# A nanobody against ribosomal protein L6

The target is 50S ribosomal protein L6, a component of the large subunit of the bacterial ribosome. The sequence used here may represent one domain of the protein.

Target sequence: MVENLVTGVTQGFKKELDITGVGYRANMQGNTLRLALGYSHDVSYEQPAGIKITTPSARNDVIVIEGNDAQQVGQVAAEIREFRGPEPYKGKGVRYRGEFIFRKEGKKK

Starting nanobody (VHH) sequence: QVQLQESGGGLVQPGGSLRLSCAASGTDLSIHMVGWYRQAPGKERELVASISSEGNKAYAESVEGRFTISRDNVKNTLYLQMNSLKPEDTAMYYCRDADTDSWGQGTQVTVSS

Predicted structure:
């Protein structure tokens, strides 16, 4: 009789964010995520303990959030997306990778 | 029913200080992402500062080191301490609870020499 020893493997958790918009970008400067999101100023976000943020794209249009606590990873991703979520009219903003954005036609208030 | 009420705005000289308050009811700010936005005439509303349920903070670079966001969980109130105010800080300031997508009515801050 063959007995398999199954060891539970806890893998790290990952969320990826895409940035859309002319001049919109993000990069890490030390422990600080710096985001240009079309405001009159950049946004600075300090990397939380237990979270690793990277910006691997040469265009600085991707943010990767990793950690060993899925809830924390999801929460950090949601926090960053909230700085400028996707706009229905033009689709600019920070979105989860693969997120569908319905774009409205016509004037946006 | 969620209600957010800002207060503490006013007219102040450059270099002065103000403390904005946002009293909340119908929601628990301690477990939500909350923040301050501002809108100057002719401009879009922009993020000034935010604080997450975990206490993670973000600031606009133009206010970093001058403004401090904080939250009093006992009073269910969000604060923005604004120091070294400049004329470019003139705007209507709004409190937001991102989890409920709720906004306050705003409080005017005017920095004029």
């Amino acid at each position: 009789m063959v007995e398999n020893l199954v060891t539970g493997v806890t893998q790290g958790f990952k969320k990826e964010l895409d940035i859309t918009g002319v001049g919109y970008r993000a990069n890490m400067q030390g422990n600080t995520l710096r985001l240009a999101l079309g405001y009159s100023h950049d946004v600075s976000y300090e990397q939380p303990a237990g979270i690793k943020i990277t910006t691997p794209s040469a265009r600085n249009d991707v943010i990767v959030i990793e950690g060993n606590d899925a809830q924390q990873v999801g929460q950090v991703a949601a926090e960053i997306r909230e700085f400028r979520g996707p706009e229905p009219y033009k689709g600019k903003g920070v979105r989860y990778r693969g997120e569908f954005i319905f774009r409205k036609e016509g004037k946006k208030k | 029913q969620v209600q957010l009420q800002e207060s503490g705005g006013g007219l102040v000289q450059p270099g002065g200080s103000l403390r904005l308050s946002c009293a909340a009811s119908g929601t628990d700010l301690s477990i939500h992402m909350v923040g301050w936005y501002r809108q100057a005439p002719g401009k879009e509303r922009e993020l000034v500062a935010s604080i997450s349920s975990e206490g993670n903070k973000a600031y606009a670079e133009s206010v970093e080191g001058r403004f401090t966001i904080s939250r009093d969980n006992v009073k269910n109130t969000l604060y923005l301490q604004m120091n070294s105010l400049k004329p470019e800080d003139t705007a209507m300031y709004y409190c937001r609870d991102a989890d409920t997508d709720s906004w306050g009515q705003g409080t005017q801050v005017t920095v004029s020499s």

Residues are numbered sequentially along each chain, not by an antibody convention. All structures and binding effects described here are computed, not measured.

The site on the target has a helical face, with Q72, Q75, V76, A78, E79, E82 and F83, followed by the loop residue R84. Beside it lie a loop from G38 to D42, a strand from V43 to E46, and the nearby R34 and P48.

In the starting model, the nanobody's framework residues E46 and L47 rest against the target loop, while its Y59 and E61 form backbone hydrogen bonds with target S44 and D42. Its three complementarity-determining regions (CDRs) reach the helix. Each round makes substitutions in the template, meaning the best design so far.

## The CDRs along the helix and strand

Round 1 makes two substitutions: E to L at position 54 in CDR2, and D to N at position 99 in CDR3. Neither original residue has a consistent contact with the target. Predicted binding is improved, and the variant becomes the template. L54 now lies against target Q75, while N99 remains without a steady partner. The added packing may help, as may removing negative charge from a binder that faces acidic residues, but the two substitutions cannot be credited separately.

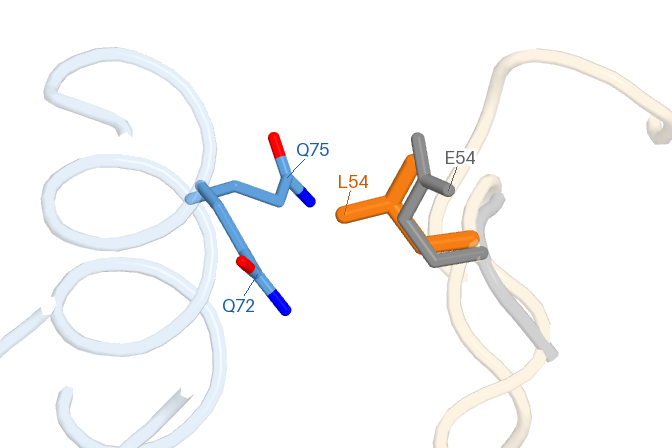
E to L at position 54 near target Q72 and Q75, with the old side chain in gray, the new one in orange and target residues in blue. The close-ups each come from a single predicted structure, whose polar contacts are dashed; the text follows the consensus of the predictions, so the two can differ.

Round 2 changes S to I at position 53, where the serine only grazes target Q75. The variant scores far below the template and is set aside. No reliable bound arrangement emerges, so the cause is uncertain, although a bulky nonpolar side chain may fit poorly this close to the helix.

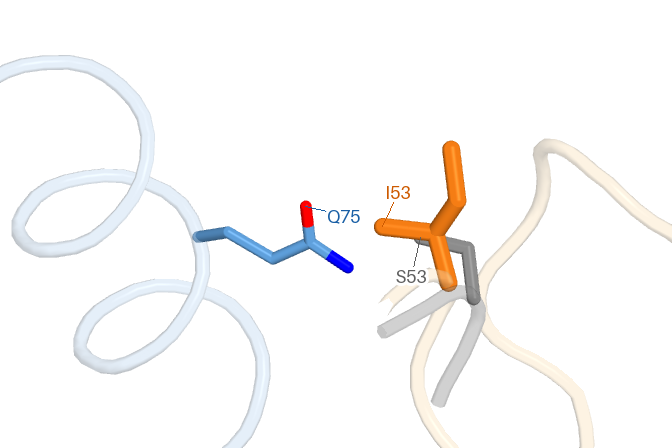
S to I at position 53, beside target Q75.

In round 3 the substitution is A to I at position 58, whose methyl group rests against the rings of target Y45 and F83. It is computed to be strongly unfavorable, and alanine stays. The complex cannot be modelled with confidence. Aromatic rings generally suit a hydrophobic partner, so the likely difficulty is the size and branching of isoleucine.

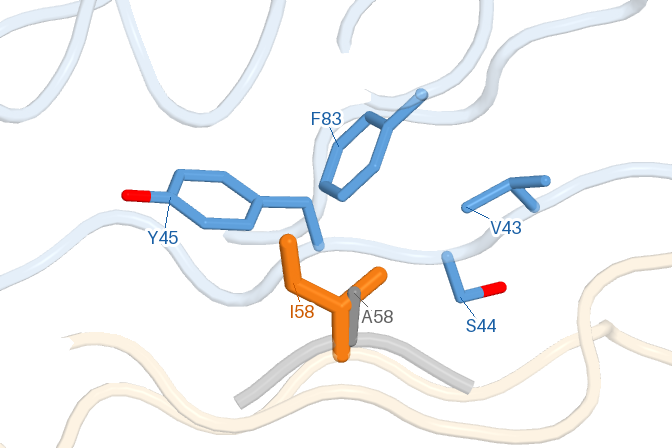
A to I at position 58, overlaid on the template's pose with target V43, S44, Y45 and F83.

Round 4 moves to CDR1 with M to I at position 33. The methionine lies across target E79, E82 and F83. Predicted binding is greatly improved, and this variant is the new template. I33 keeps contact with target E79 and E82 and exchanges F83 for A78. Elsewhere, binder Y37 gains a hydrogen bond to the backbone of target E82, and binder L54 reaches target Q72. A shorter, less flexible side chain may let the nanobody settle more snugly on the helix.

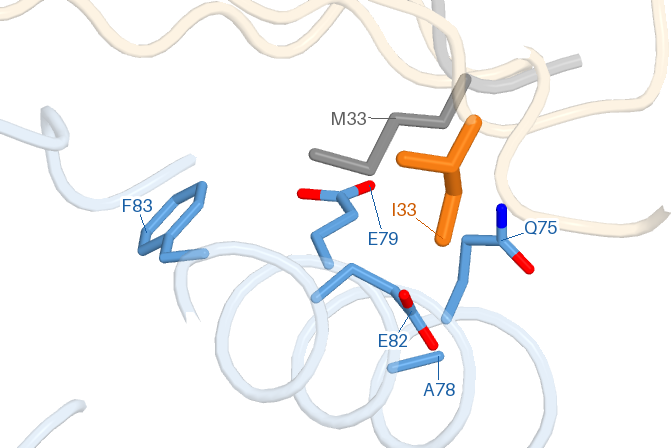
M to I at position 33, with target Q75, A78, E79, E82 and F83.

## The CDR2 surface

Round 5 combines L to P at position 54 with K to D at position 57. The leucine contacts target Q72 and Q75, and the lysine lightly brushes target S44, Y45 and E46. The pair is heavily disfavored by the calculation and is dropped. With no dependable structure, the explanation remains open: proline may distort CDR2, aspartate may be repelled by target E46, or both.

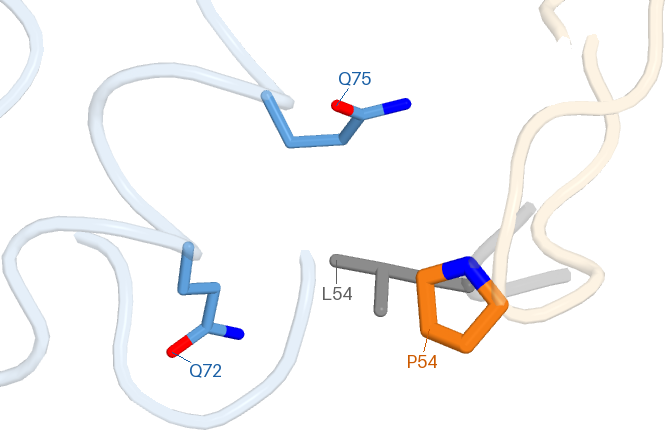
L to P at position 54, overlaid on the template's pose with target Q72 and Q75.

Round 6 tries A to N at position 58, again at the contact with target Y45 and F83. Predicted binding is sharply reduced, so the template stands. The nanobody's placement becomes uncertain. Asparagine is larger than alanine, and its amide would probably lack hydrogen-bond partners against the rings.

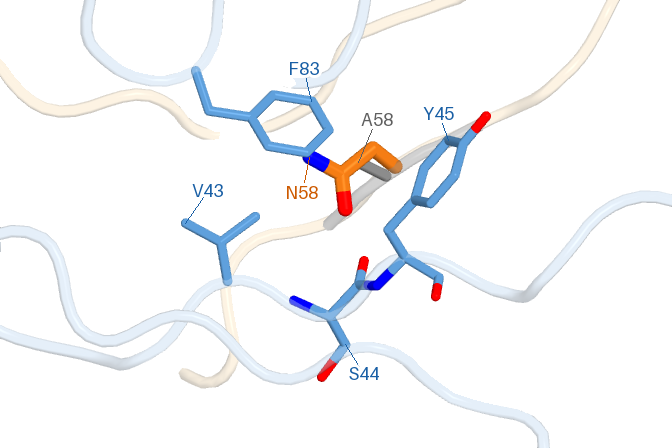
A to N at position 58, superimposed on the template's pose with target V43, S44, Y45 and F83.

Round 7 substitutes S to F at position 52, where the serine touches target E79 and forms a hydrogen bond with it. This scores far below the template and is not kept. The calculation finds no convincing complex, plausibly because a phenyl ring has too little room between CDR2 and the helix.

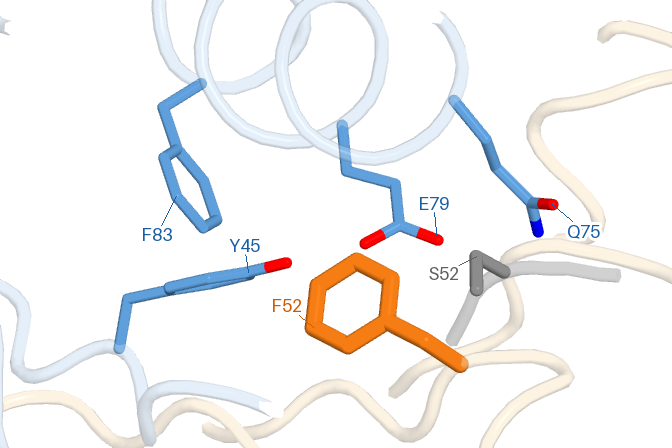
S to F at position 52, among target Y45, Q75, E79 and F83.

Round 8 repeats A to I at position 58, now in the template carrying I33. The alanine still sits against target Y45 and F83. Once more the substitution is predicted to diminish binding greatly, and it is discarded. The binding mode is again unresolved, suggesting that the change in CDR1 has opened no extra space here.

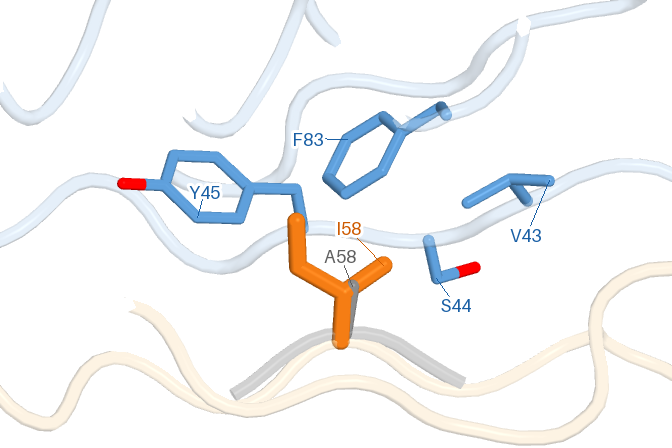
A to I at position 58, placed on the template's pose beside target V43, S44, Y45 and F83.

Round 9 pairs S to K at position 50 with Y to R at position 59. The serine just reaches target F83, and the tyrosine's backbone is hydrogen-bonded to that of target S44. The combination is computed to be highly unfavorable and is not carried forward. It yields no trustworthy model, and this round alone cannot show which substitution is responsible.

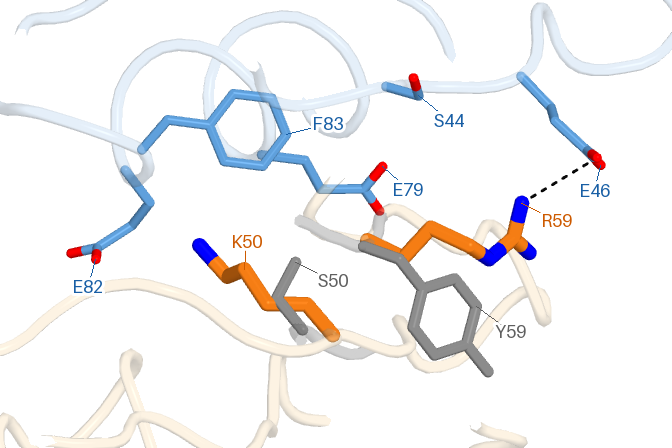
Y to R at position 59 and S to K at position 50, with target S44, E46, E79, E82 and F83.

Round 10 makes only Y to R at position 59, the backbone partner of target S44. Predicted binding is essentially unchanged, and the template retains tyrosine. R59 preserves the backbone hydrogen bond, although binder L54 loses its contact with target Q72. Since the bond uses main-chain atoms, it probably depends little on the side chain. The comparison implicates K50 in round 9, alone or in combination with R59, perhaps because it buries a charge near target F83.

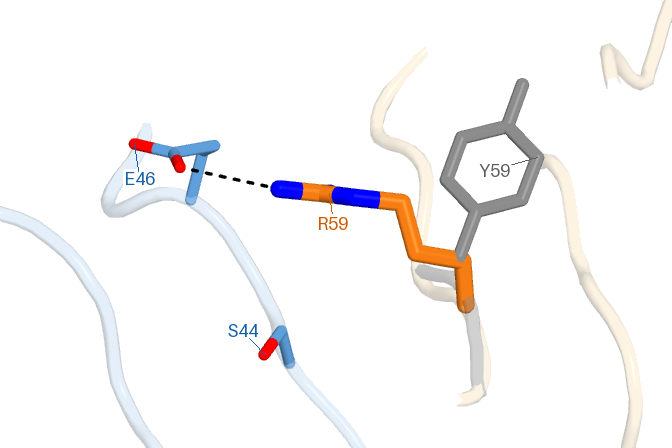
Y to R at position 59, next to target S44 and E46.

Round 11 changes A to P at position 58, opposite target Y45 and F83. The variant scores far below the template and is rejected. No well-defined complex is predicted. Proline restricts the backbone and may disturb the adjacent pairing of binder Y59 with target S44. Like isoleucine and asparagine, it is also larger than alanine, so limited space could account for all three.

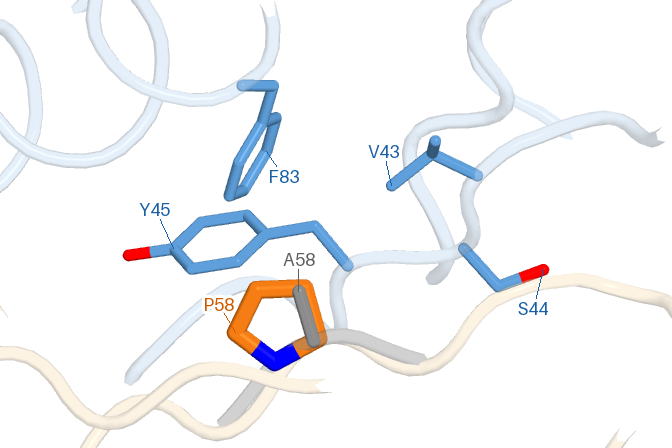
A to P at position 58, overlaid on the template's pose with target V43, S44, Y45 and F83.

In round 12, S to G at position 52 removes the side chain that contacts and hydrogen-bonds to target E79. The substitution is favored by the calculation and joins the template. G52 makes only glancing contact with target Q75 and E79, so its own contacts do not explain the gain. Glycine may relieve crowding or allow a more suitable loop shape, which would agree with the result for phenylalanine. A hydrogen bond seen in a model is not always worth preserving.

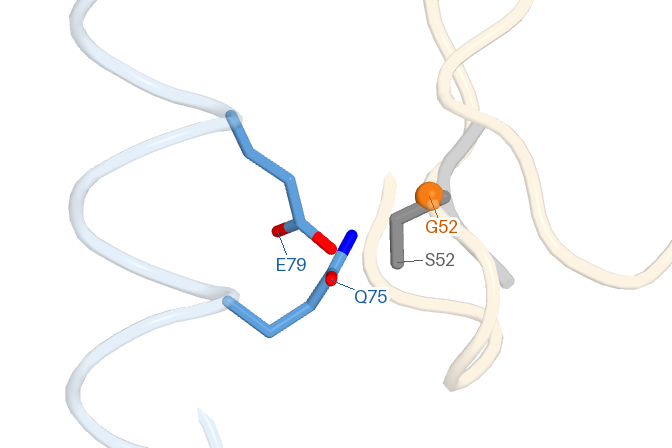
S to G at position 52, near target Q75 and E79.

Round 13 introduces S to M at position 53. In the current template, this serine forms a hydrogen bond with target Q75. Predicted binding is greatly reduced, and serine is retained. M53 lies against target Q75 without the hydrogen bond, and binder L54 loses its contact with that residue. Together with the isoleucine result, this suggests that a large nonpolar group here disrupts the fit of CDR2.

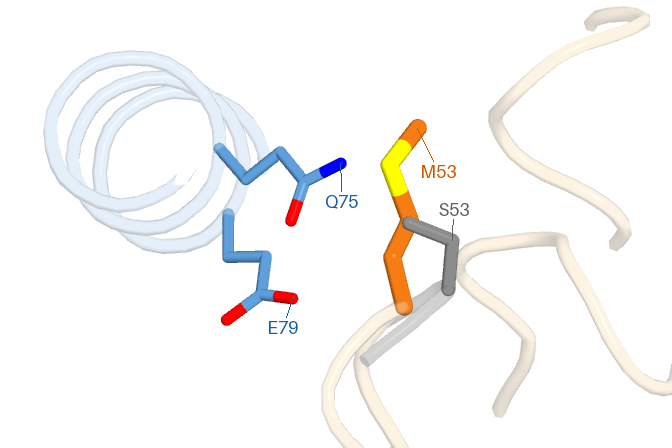
S to M at position 53, with target Q75 and E79.

Round 14 joins G to N at position 52 with N to F at position 56. The glycine skims target Q75 and E79, while N56 hydrogen-bonds to target Y45 and E79 and rests against Y45 and P48. The pair is strongly disfavored by the calculation and is left behind. The nanobody cannot be positioned reliably. Crowding at position 52 and the loss of polar contacts at position 56 are both plausible causes.

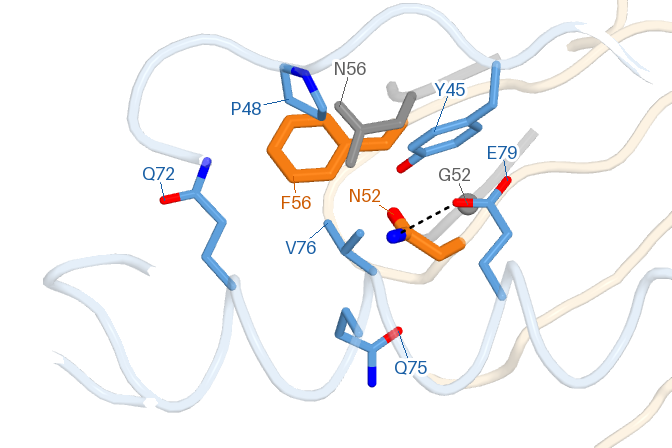
N to F at position 56 and G to N at position 52, with target Y45, P48, Q72, Q75, V76 and E79.

Round 15 makes L to I at position 54 and Y to F at position 59. The leucine lies against target Q72 and Q75, and the tyrosine pairs through its backbone with target S44. The variant scores below the template, which is kept. F59 maintains the pairing, but I54 only brushes target Q72, Q75, V76 and E79. Binder N56 loses its hydrogen bond to target E79, which instead bonds to the backbone of binder S53. Isoleucine's branching near the backbone may loosen the packing, though its effect is not isolated.

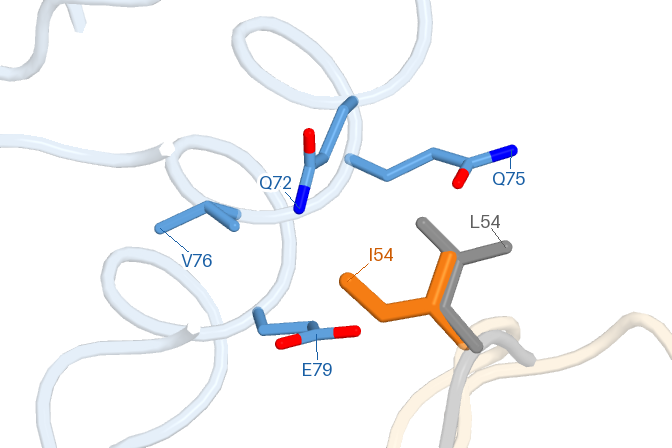
L to I at position 54, facing target Q72, Q75, V76 and E79.

## The helix around target E82

Round 16 combines S to F at position 50 with S to A at position 53. S50 is in marginal contact with target F83, and S53 hydrogen-bonds to target Q75. These substitutions are predicted to diminish binding, and neither is adopted. F50 settles against target E82 and F83, while A53 scarcely reaches target Q75 and E79. The new packing may fail to repay the lost hydrogen bond, or the ring may itself be a burden.

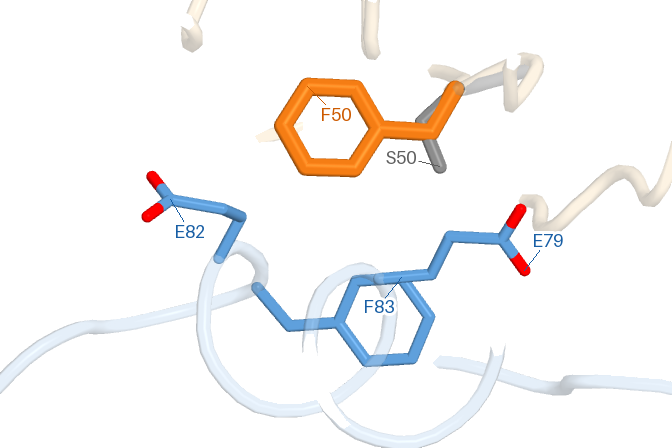
S to F at position 50, with target E79, E82 and F83.

Round 17 tests I to Y at position 33, where isoleucine contacts target A78, E79 and E82. The change is computed to be unfavorable, so isoleucine remains. Y33 touches target E79 and E82 but not A78, and contacts shift widely. Binder S53 and L54 lose their interactions with target Q75, L54 reaches target P48, and binder N56 hydrogen-bonds to the backbone of target E46. Binder E44 replaces L47 against target Y39. The larger ring appears to tilt the whole nanobody.

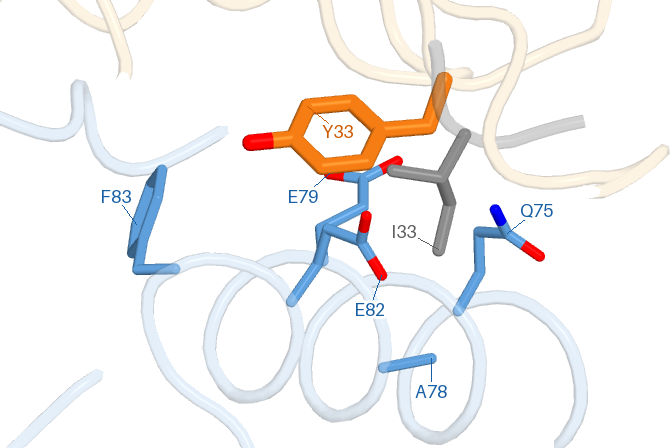
I to Y at position 33, with target Q75, A78, E79, E82 and F83.

Round 18 substitutes R to K at position 96 in CDR3, where arginine forms a salt bridge with target E82. Predicted binding is about the same, and the template keeps arginine. K96 also forms the salt bridge, suggesting that either positively charged group can serve here.

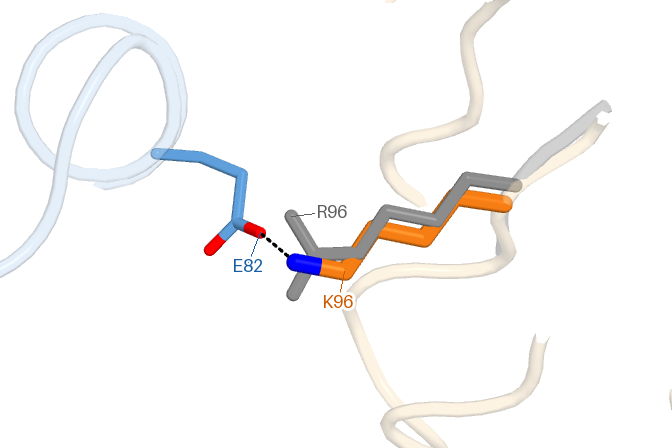
R to K at position 96, beside target E82.

## The interface as a whole

The best design is the template established in round 12. It carries M to I at position 33, S to G at position 52, E to L at position 54 and D to N at position 99. It scores far above the starting nanobody, and its interface is predicted with confidence.

Final sequence: QVQLQESGGGLVQPGGSLRLSCAASGTDLSIHIVGWYRQAPGKERELVASIGSLGNKAYAESVEGRFTISRDNVKNTLYLQMNSLKPEDTAMYYCRDANTDSWGQGTQVTVSS

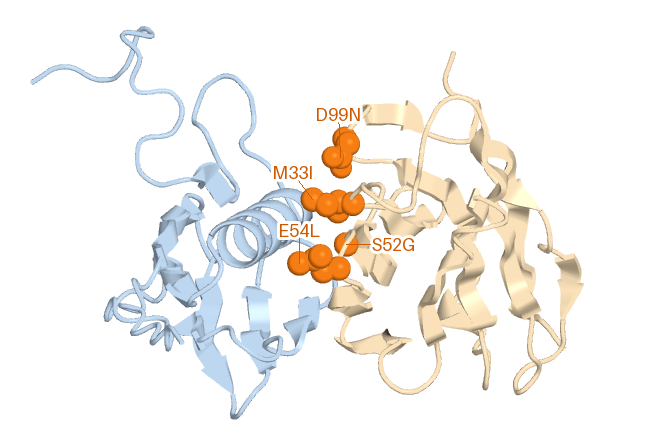
The final complex, with the target in pale blue, the binder in pale orange and side chains that differ from the start as orange spheres.

Along the helix, the predictions favor a compact hydrophobic isoleucine at binder position 33, against target A78, E79 and E82, and a positive residue at position 96 to pair with E82. They also favor glycine at position 52 and a small, polar serine at position 53, which bonds to target Q75. Leucine at position 54 covers target Q72 and Q75, and asparagine at position 56 links target Y45 and E79, although the evidence for both comes from paired substitutions.

Along the strand, the calculation prefers alanine at binder position 58, against target Y45 and F83, whereas position 59 acts through its backbone and accepts tyrosine or arginine. Untested framework contacts complete the modelled interface: binder E44 with target R84, binder E46 and L47 around target Y39, binder E61 with target R34 and D42, and binder E64 with target S44.

The predictions argue against added bulk at binder positions 52, 53 and 58 and against tyrosine at position 33. Less directly, they disfavor large residues at position 50 and proline within CDR2. Overall, they favor small side chains where CDR2 approaches the target most closely, flanked by moderately sized hydrophobic groups and well-placed polar contacts.